# Fitting a helical minibinder to arabinose-5-phosphate isomerase

An oily patch of protein surface offers a binder something to bury, but few hydrogen bonds to hold it in register. The chosen site on bacterial arabinose-5-phosphate isomerase posed this problem: it mixed alanines, valines and aromatic rings with a scattering of charges.

Target sequence: MSHVELQPGFDFQQAGKEVLAIERECLAELDQYINQNFTLACEKMFWCKGKVVVMGMGKSGHIGRKMAATFASTGTPSFFVHPGEAAHGDLGMVTPQDVVIAISNSGESSEITALIPVLKRLHVPLICITGRPESSMARAADVHLCVKVAKEACPLGLAPTSSTTATLVMGDALAVALLKARGFTAEDLRSHTQAAHWVVNFCCA

Starting minibinder, 75 residues: SPLIDFFIGMYKIAIQKLPRHPLVKSPELKEKVKKLFLQMINILKTEPSKEIAMEKVEAKQEEIMRLIREDQRKQ

This is the structural model for those sequences.
Amino acid sequence: MSHVELQPGFDFQQAGKEVLAIERECLAELDQYINQNFTLACEKMFWCKGKVVVMGMGKSGHIGRKMAATFASTGTPSFFVHPGEAAHGDLGMVTPQDVVIAISNSGESSEITALIPVLKRLHVPLICITGRPESSMARAADVHLCVKVAKEACPLGLAPTSSTTATLVMGDALAVALLKARGFTAEDLRSHTQAAHWVVNFCCA
Amino acid sequence: SPLIDFFIGMYKIAIQKLPRHPLVKSPELKEKVKKLFLQMINILKTEPSKEIAMEKVEAKQEEIMRLIREDQRKQ
């Protein structure tokens, strides 16, 4: 029978700090991708007459759900749609007044790529967040936001780490940039925080 | 007004979420709640005072919460 024992003196703090160091460096590199494409994405979202629809599969789906909730909490009407559910009728929730943000680190999600022709026929602006500027999704997008990372912090490559962190930060950057650009007053935010929280929670349930 | 536009957008999303909403299960409740959200959107589009518009839609948000609680008690 095999069993696993903790090595005496294993340095958990050092192991954790190594992950932090890798992800910190990846985020520093993200600065170069907050560029003119970022401005174009913000402008599409700012002039959006409808809502920002966020899509992603798997781990990118988890990131997309957080991103949509953050947009809504910061004044950009938004919700997440699973690409599989979109294919089975939820794409009817998308209108020409909306903007779609599609998230895939590889930029080759077949579930999202299959939806692109429909989004193009609807004339819905498509923003793609990928780590690969030459990918199918990046080439098809009206705006591509790059979140390429040099290195994942998982040495076995079993889970995305740096790439999902970079994607979260890009989402936060979009949300806060739009918050600032819309010019919400401090009074508007304080006076109506409860009402805003309620409707955001209702939509996210 | 960016505040008004935000609420209009969110209420439209709420209406689109109603068919599968976990707290709004009965068809009768879905219809009542949908009508309230449509009224709230109309208030935001037509009421010239931002403060009065927000007061009215917040009262309707409370009405929706009450209807959901009442429906839960009947289960």

The binder laid its first helix across the site, supported by the following loop and two more helices. All structures and effects described here came from a structural model, and remain plausible but untested predictions.

## F6W/K17M

The F6W/K17M variant was predicted to bind the target better than the starting design. Trp6 kept phenylalanine's contacts with target Ala72, Gly75, Pro77 and Ala196, reached Val199 and Val200, and hydrogen-bonded to the Ala72 backbone, something a phenyl ring cannot do. Met17 settled against target Phe79 and Cys203, where lysine had made little contact. Either substitution could have helped, and both entered the running best.

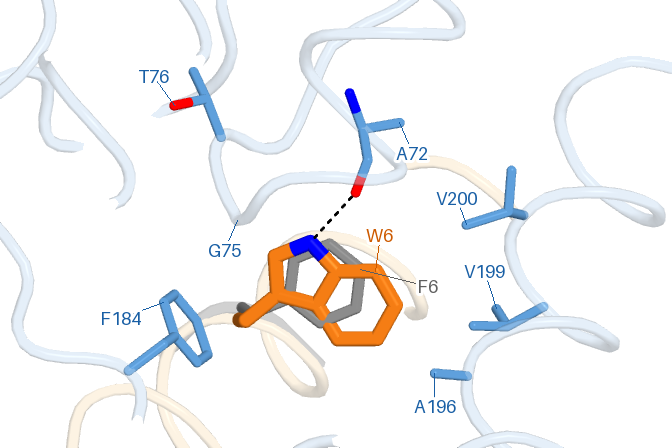
F6W near target Ala72, Val199 and Val200, with the old side chain gray, the new one orange and target residues blue. The close-ups each come from a single predicted structure, whose polar contacts are dashed; some don't hold up in repeat predictions, and the text doesn't count them.

## A14E/L18R

The predicted effect of A14E/L18R on binding was strongly negative. Binder Ala14 and Leu18 had both rested on target Phe202. Glu14 stayed there and reached Cys203, but Arg18 found no stable partner. Charges probably suited this nonpolar surface poorly, and the pair was dropped.

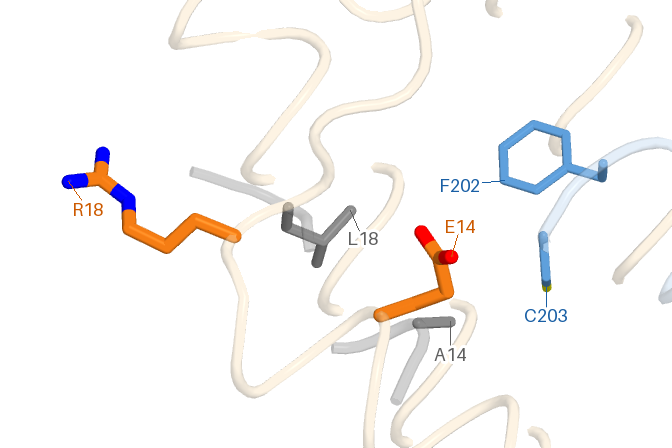
A14E/L18R with target Phe202 and Cys203.

## L3W/F37Q

Due to L3W/F37Q, the modeled interaction was undermined. Trp3 added target Leu189 to leucine's contacts, but Gln37 only grazed target Phe202, whereas phenylalanine had lain against both it and Trp198. Binder Glu58 also lost its hydrogen bond to target His192. Thinning the aromatic cluster may have outweighed any gain, and neither substitution was kept.

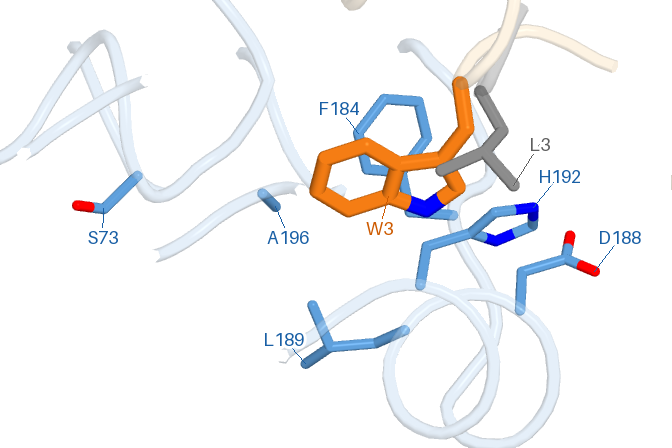
L3W near target Phe184, Asp188, Leu189 and His192.

## Q16M/M65K

Modeling suggested that, upon Q16M/M65K, the binder gained affinity for the target. Met16 traded glutamine's hydrogen bond to target Lys51 for packing against Lys51, Phe79 and Met93. Lys65 leaned on target Trp198, as methionine had. The broader nonpolar contact at position 16 was a plausible, though not isolated, cause. Both joined the running best.

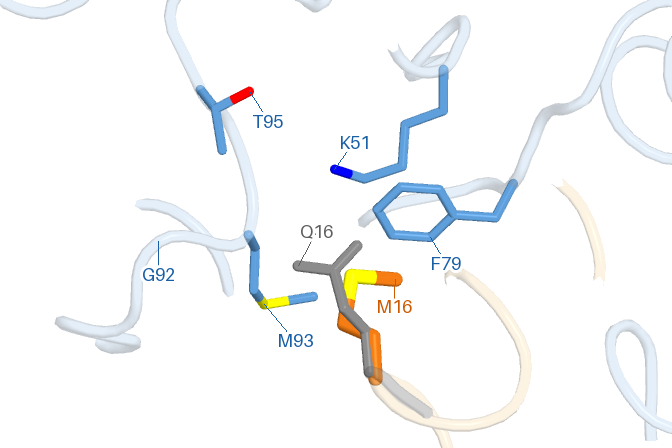
Q16M with target Lys51, Phe79 and Met93.

## A14E/K50R

A14E/K50R on the target: probable large impairment. Binder Arg50 preserved lysine's salt bridge to target Asp188. Glu14 again reached target Cys203, while binder Ile13 lost that contact and Met10 lost target Val200. This second setback with Glu14 suggested that it displaced its neighbors, and the running best stood.

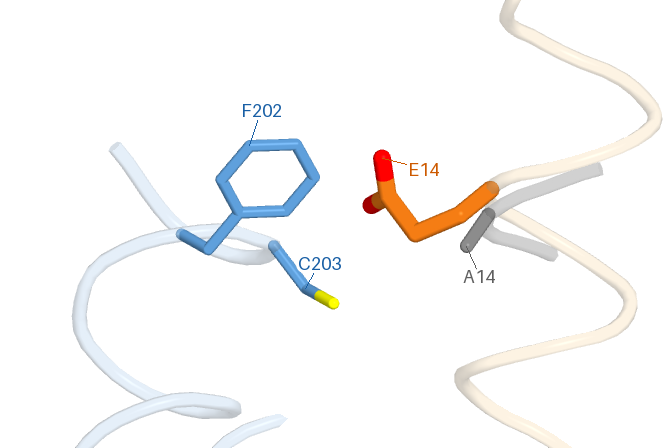
A14E beside target Phe202 and Cys203.

## G9M/M10I

The G9M/M10I variant was predicted to bind about as well as the running best. Met9 lay against target Gly50 and Pro77, where glycine had offered almost nothing. The shorter, branched Ile10 held target Val199 and Cys203 but gave up Ala72, Pro77 and Val200. Gain and loss may have canceled, and the pair was not adopted.

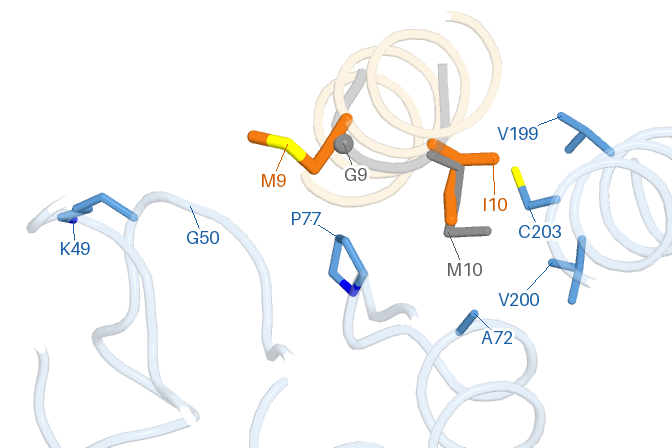
G9M/M10I among target Gly50, Ala72, Pro77, Val199, Val200 and Cys203.

## A14M/I64L

The computed effect of A14M/I64L on binding was sharply negative, and it was discarded. Leu64 retained isoleucine's contact with target Trp198. Met14 added target Val199, but binder Phe7, Met10 and Ile13 each lost some packing. Since methionine is uncharged, size looked like a problem at position 14.

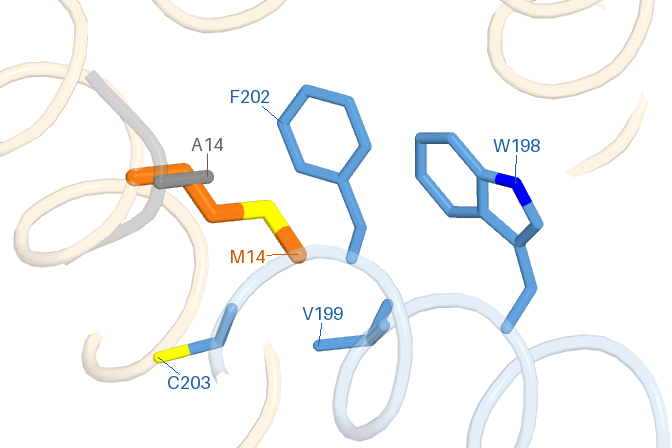
A14M near target Val199, Phe202 and Cys203.

## H21F/Q61N

Due to H21F/Q61N, the predicted interaction was badly undermined. Phe21 still touched target Phe202 but could not make histidine's hydrogen bond to its backbone. The shorter Asn61 kept target Trp198 while losing both packing and a backbone hydrogen bond at Ala195. Binder Trp6 also slipped off target Ala196, Val199 and Val200. The blame could not be divided, and neither substitution was kept.

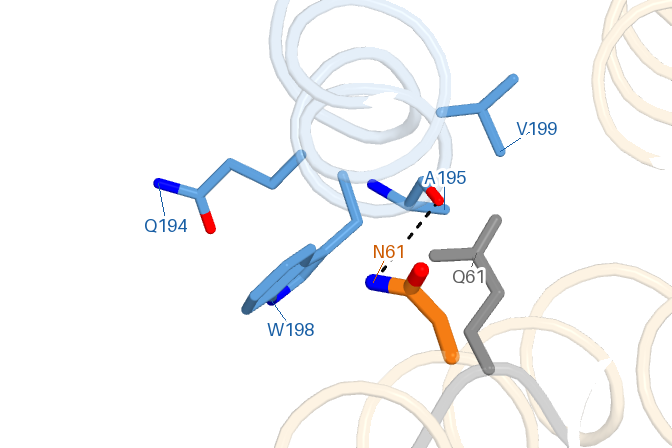
Q61N with target Ala195 and Trp198.

## I13F/A14V

Modeling suggested that, upon I13F/A14V, the binder lost much of its affinity. Ile13 had nestled among target Lys51, Pro77, Ser78, Phe79 and Cys203; Phe13 retained only Cys203. Val14 also reached Cys203, but binder Leu18 left target Phe202. The added bulk probably kept the helix from seating, and the variant was dropped.

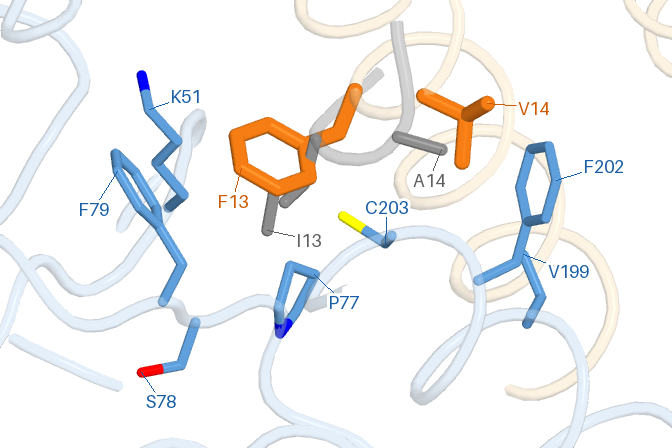
I13F/A14V near target Lys51, Pro77, Phe79, Phe202 and Cys203.

## I13F/M16P

I13F/M16P on the target: probable severe impairment. This time Phe13 kept isoleucine's contacts except target Ser78, but Pro16 held none of methionine's. Proline also lacks the backbone NH that a helix relies on, so it may have distorted this stretch. The running best was unchanged.

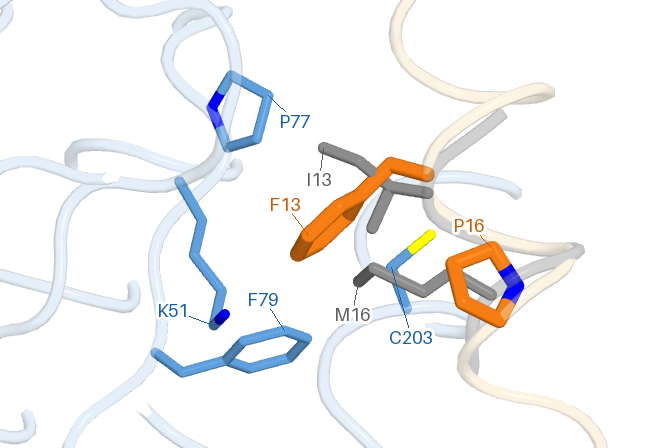
I13F/M16P with target Lys51, Pro77, Phe79 and Cys203, the old binder overlaid on the new pose.

## Y11I/A14R

The Y11I/A14R variant was predicted to bind far worse and was set aside. Ile11 touched target Val199, as tyrosine had. Arg14 gained hydrogen bonds to the backbone of target Val199 and Val200, yet binder Trp6 lost both valines and Met10 lost Val199. The new bonds apparently could not repay the disturbed packing.

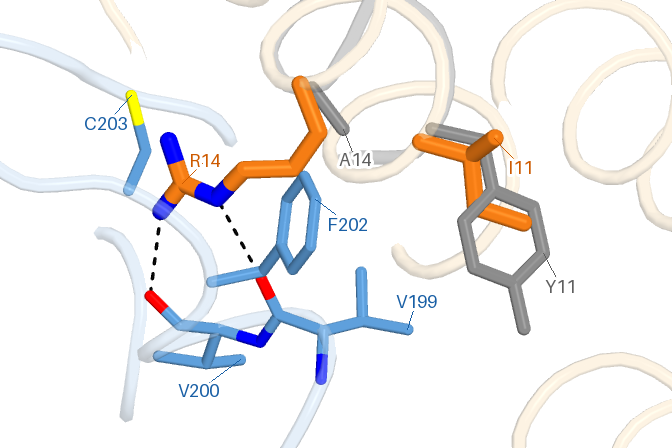
Y11I/A14R near target Val199, Val200 and Phe202.

## L18F/F37Q

The modeled effect of L18F/F37Q on binding was heavily negative. Despite being hydrophobic, Phe18 did not maintain leucine's contact with target Phe202, and Gln37 again left target Trp198 and only brushed Phe202. Stripping cover from these rings probably mattered, and neither substitution was retained.

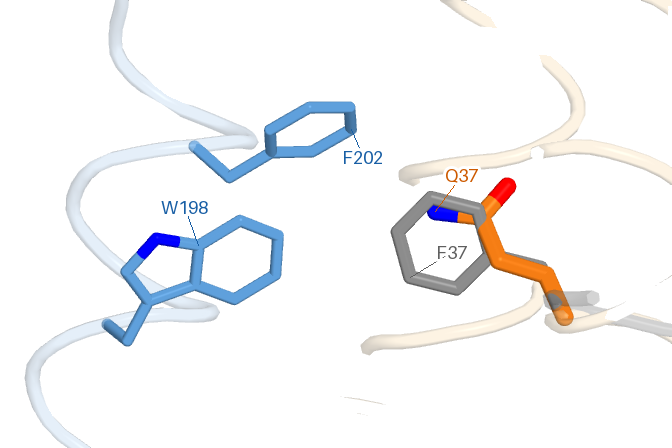
F37Q with target Trp198 and Phe202.

## I13Y/M16F

Due to I13Y/M16F, the computed interaction was greatly weakened. Tyr13 kept target Phe79 and Cys203 but lost Lys51, Pro77 and Ser78. Phe16 held target Phe79 and Met93 but also lost Lys51. Rigid rings seemed to fit here less well than aliphatic chains, and the running best stayed.

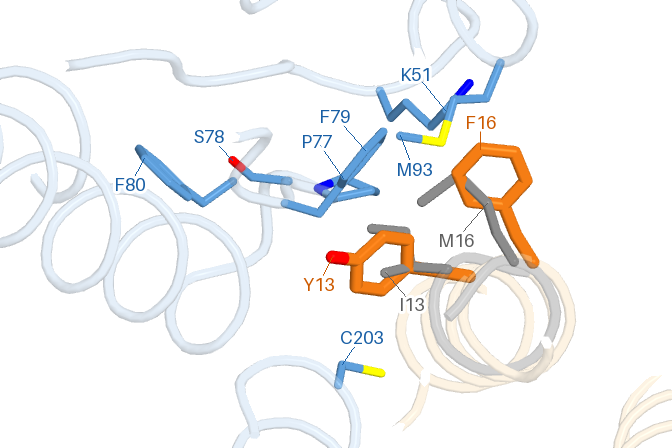
I13Y/M16F near target Lys51, Pro77, Phe79, Met93 and Cys203.

## P2D/A14L

Modeling suggested that, upon P2D/A14L, the binder lost affinity, so the pair was dropped. Asp2 touched target Phe184, as proline had. Leu14 reached target Cys203, while binder Phe7, Met10 and Ile13 shed the same contacts as with Met14, again consistent with crowding.

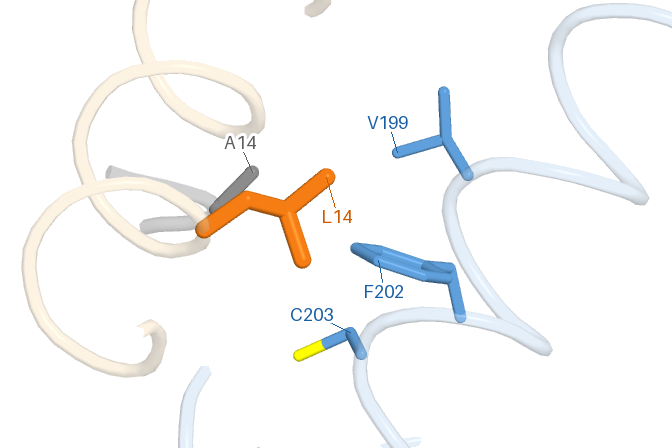
A14L near target Val199, Phe202 and Cys203.

## G9Q/Q61E

G9Q/Q61E on the target: probable improvement. Gln9 packed against target Gly50 and Pro77, and should favor a helix more than glycine does. Glu61 lost the hydrogen bond to target Ala195 but, unlike Asn61, still lay against both Ala195 and Trp198, suggesting that reach mattered more than that bond. With some packing lost elsewhere, the contacts did not fully explain the gain. Both substitutions entered the running best.

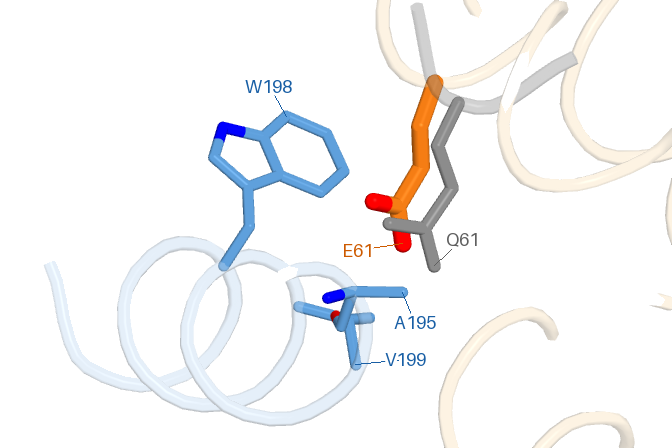
Q61E with target Ala195, Trp198 and Val199.

## M16A/L18K

The M16A/L18K variant was predicted to bind much worse and was not kept. Ala16 retained target Met93 but fell short of Lys51 and Phe79, while Lys18 lost leucine's hold on target Phe202. Both plausibly gave up useful nonpolar contact.

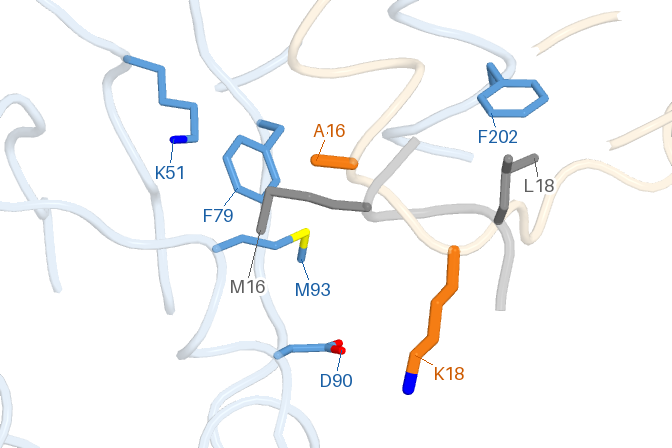
M16A/L18K near target Lys51, Phe79, Met93 and Phe202.

## What the predictions favor

The best design overall carried F6W/G9Q/Q16M/K17M/Q61E/M65K. It was predicted to bind far better than the start, with a confidently modeled interface.

Final sequence: SPLIDWFIQMYKIAIMMLPRHPLVKSPELKEKVKKLFLQMINILKTEPSKEIAMEKVEAKEEEIKRLIREDQRKQ

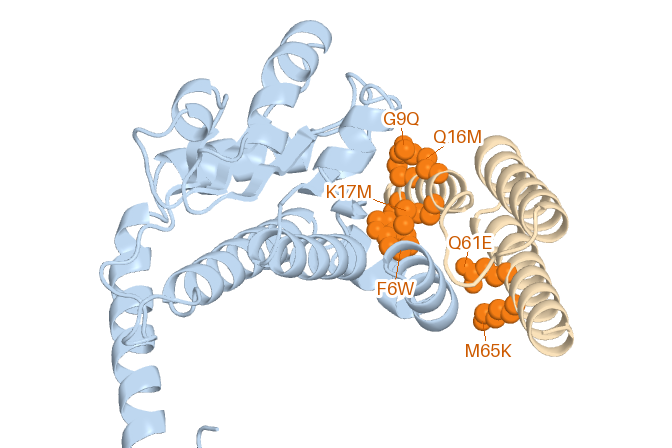
The final complex, with the target pale blue, the binder pale orange and side chains that differ from the start as orange spheres.

Because substitutions came in pairs, preferences at single positions remained inferences. The predictions favored a closely fitted, mostly nonpolar first helix. Binder Trp6 combined broad packing with a hydrogen bond to target Ala72, Met10 spanned target Ala72 to Cys203, and Ile13, Met16 and Met17 gathered around target Phe79. Position 9 appeared to welcome a side chain long enough to reach target Gly50 and Pro77.

Around target Trp198 and Phe202, the favored binder residues were Ala14, Leu18, His21 and Phe37, with glutamate or glutamine at 61. Binder Lys50 and Glu58 supplied polar links to target Asp188 and His192.

The clearest thing to avoid was a larger residue at binder position 14: every such variant was predicted to bind worse, whether the newcomer was charged or oily. The predictions also disfavored variants with aromatics at 13, proline, alanine or phenylalanine at 16, a charge or a ring at 18, and glutamine at 37. Extra bulk appeared useful only where it left the neighboring side chains largely seated.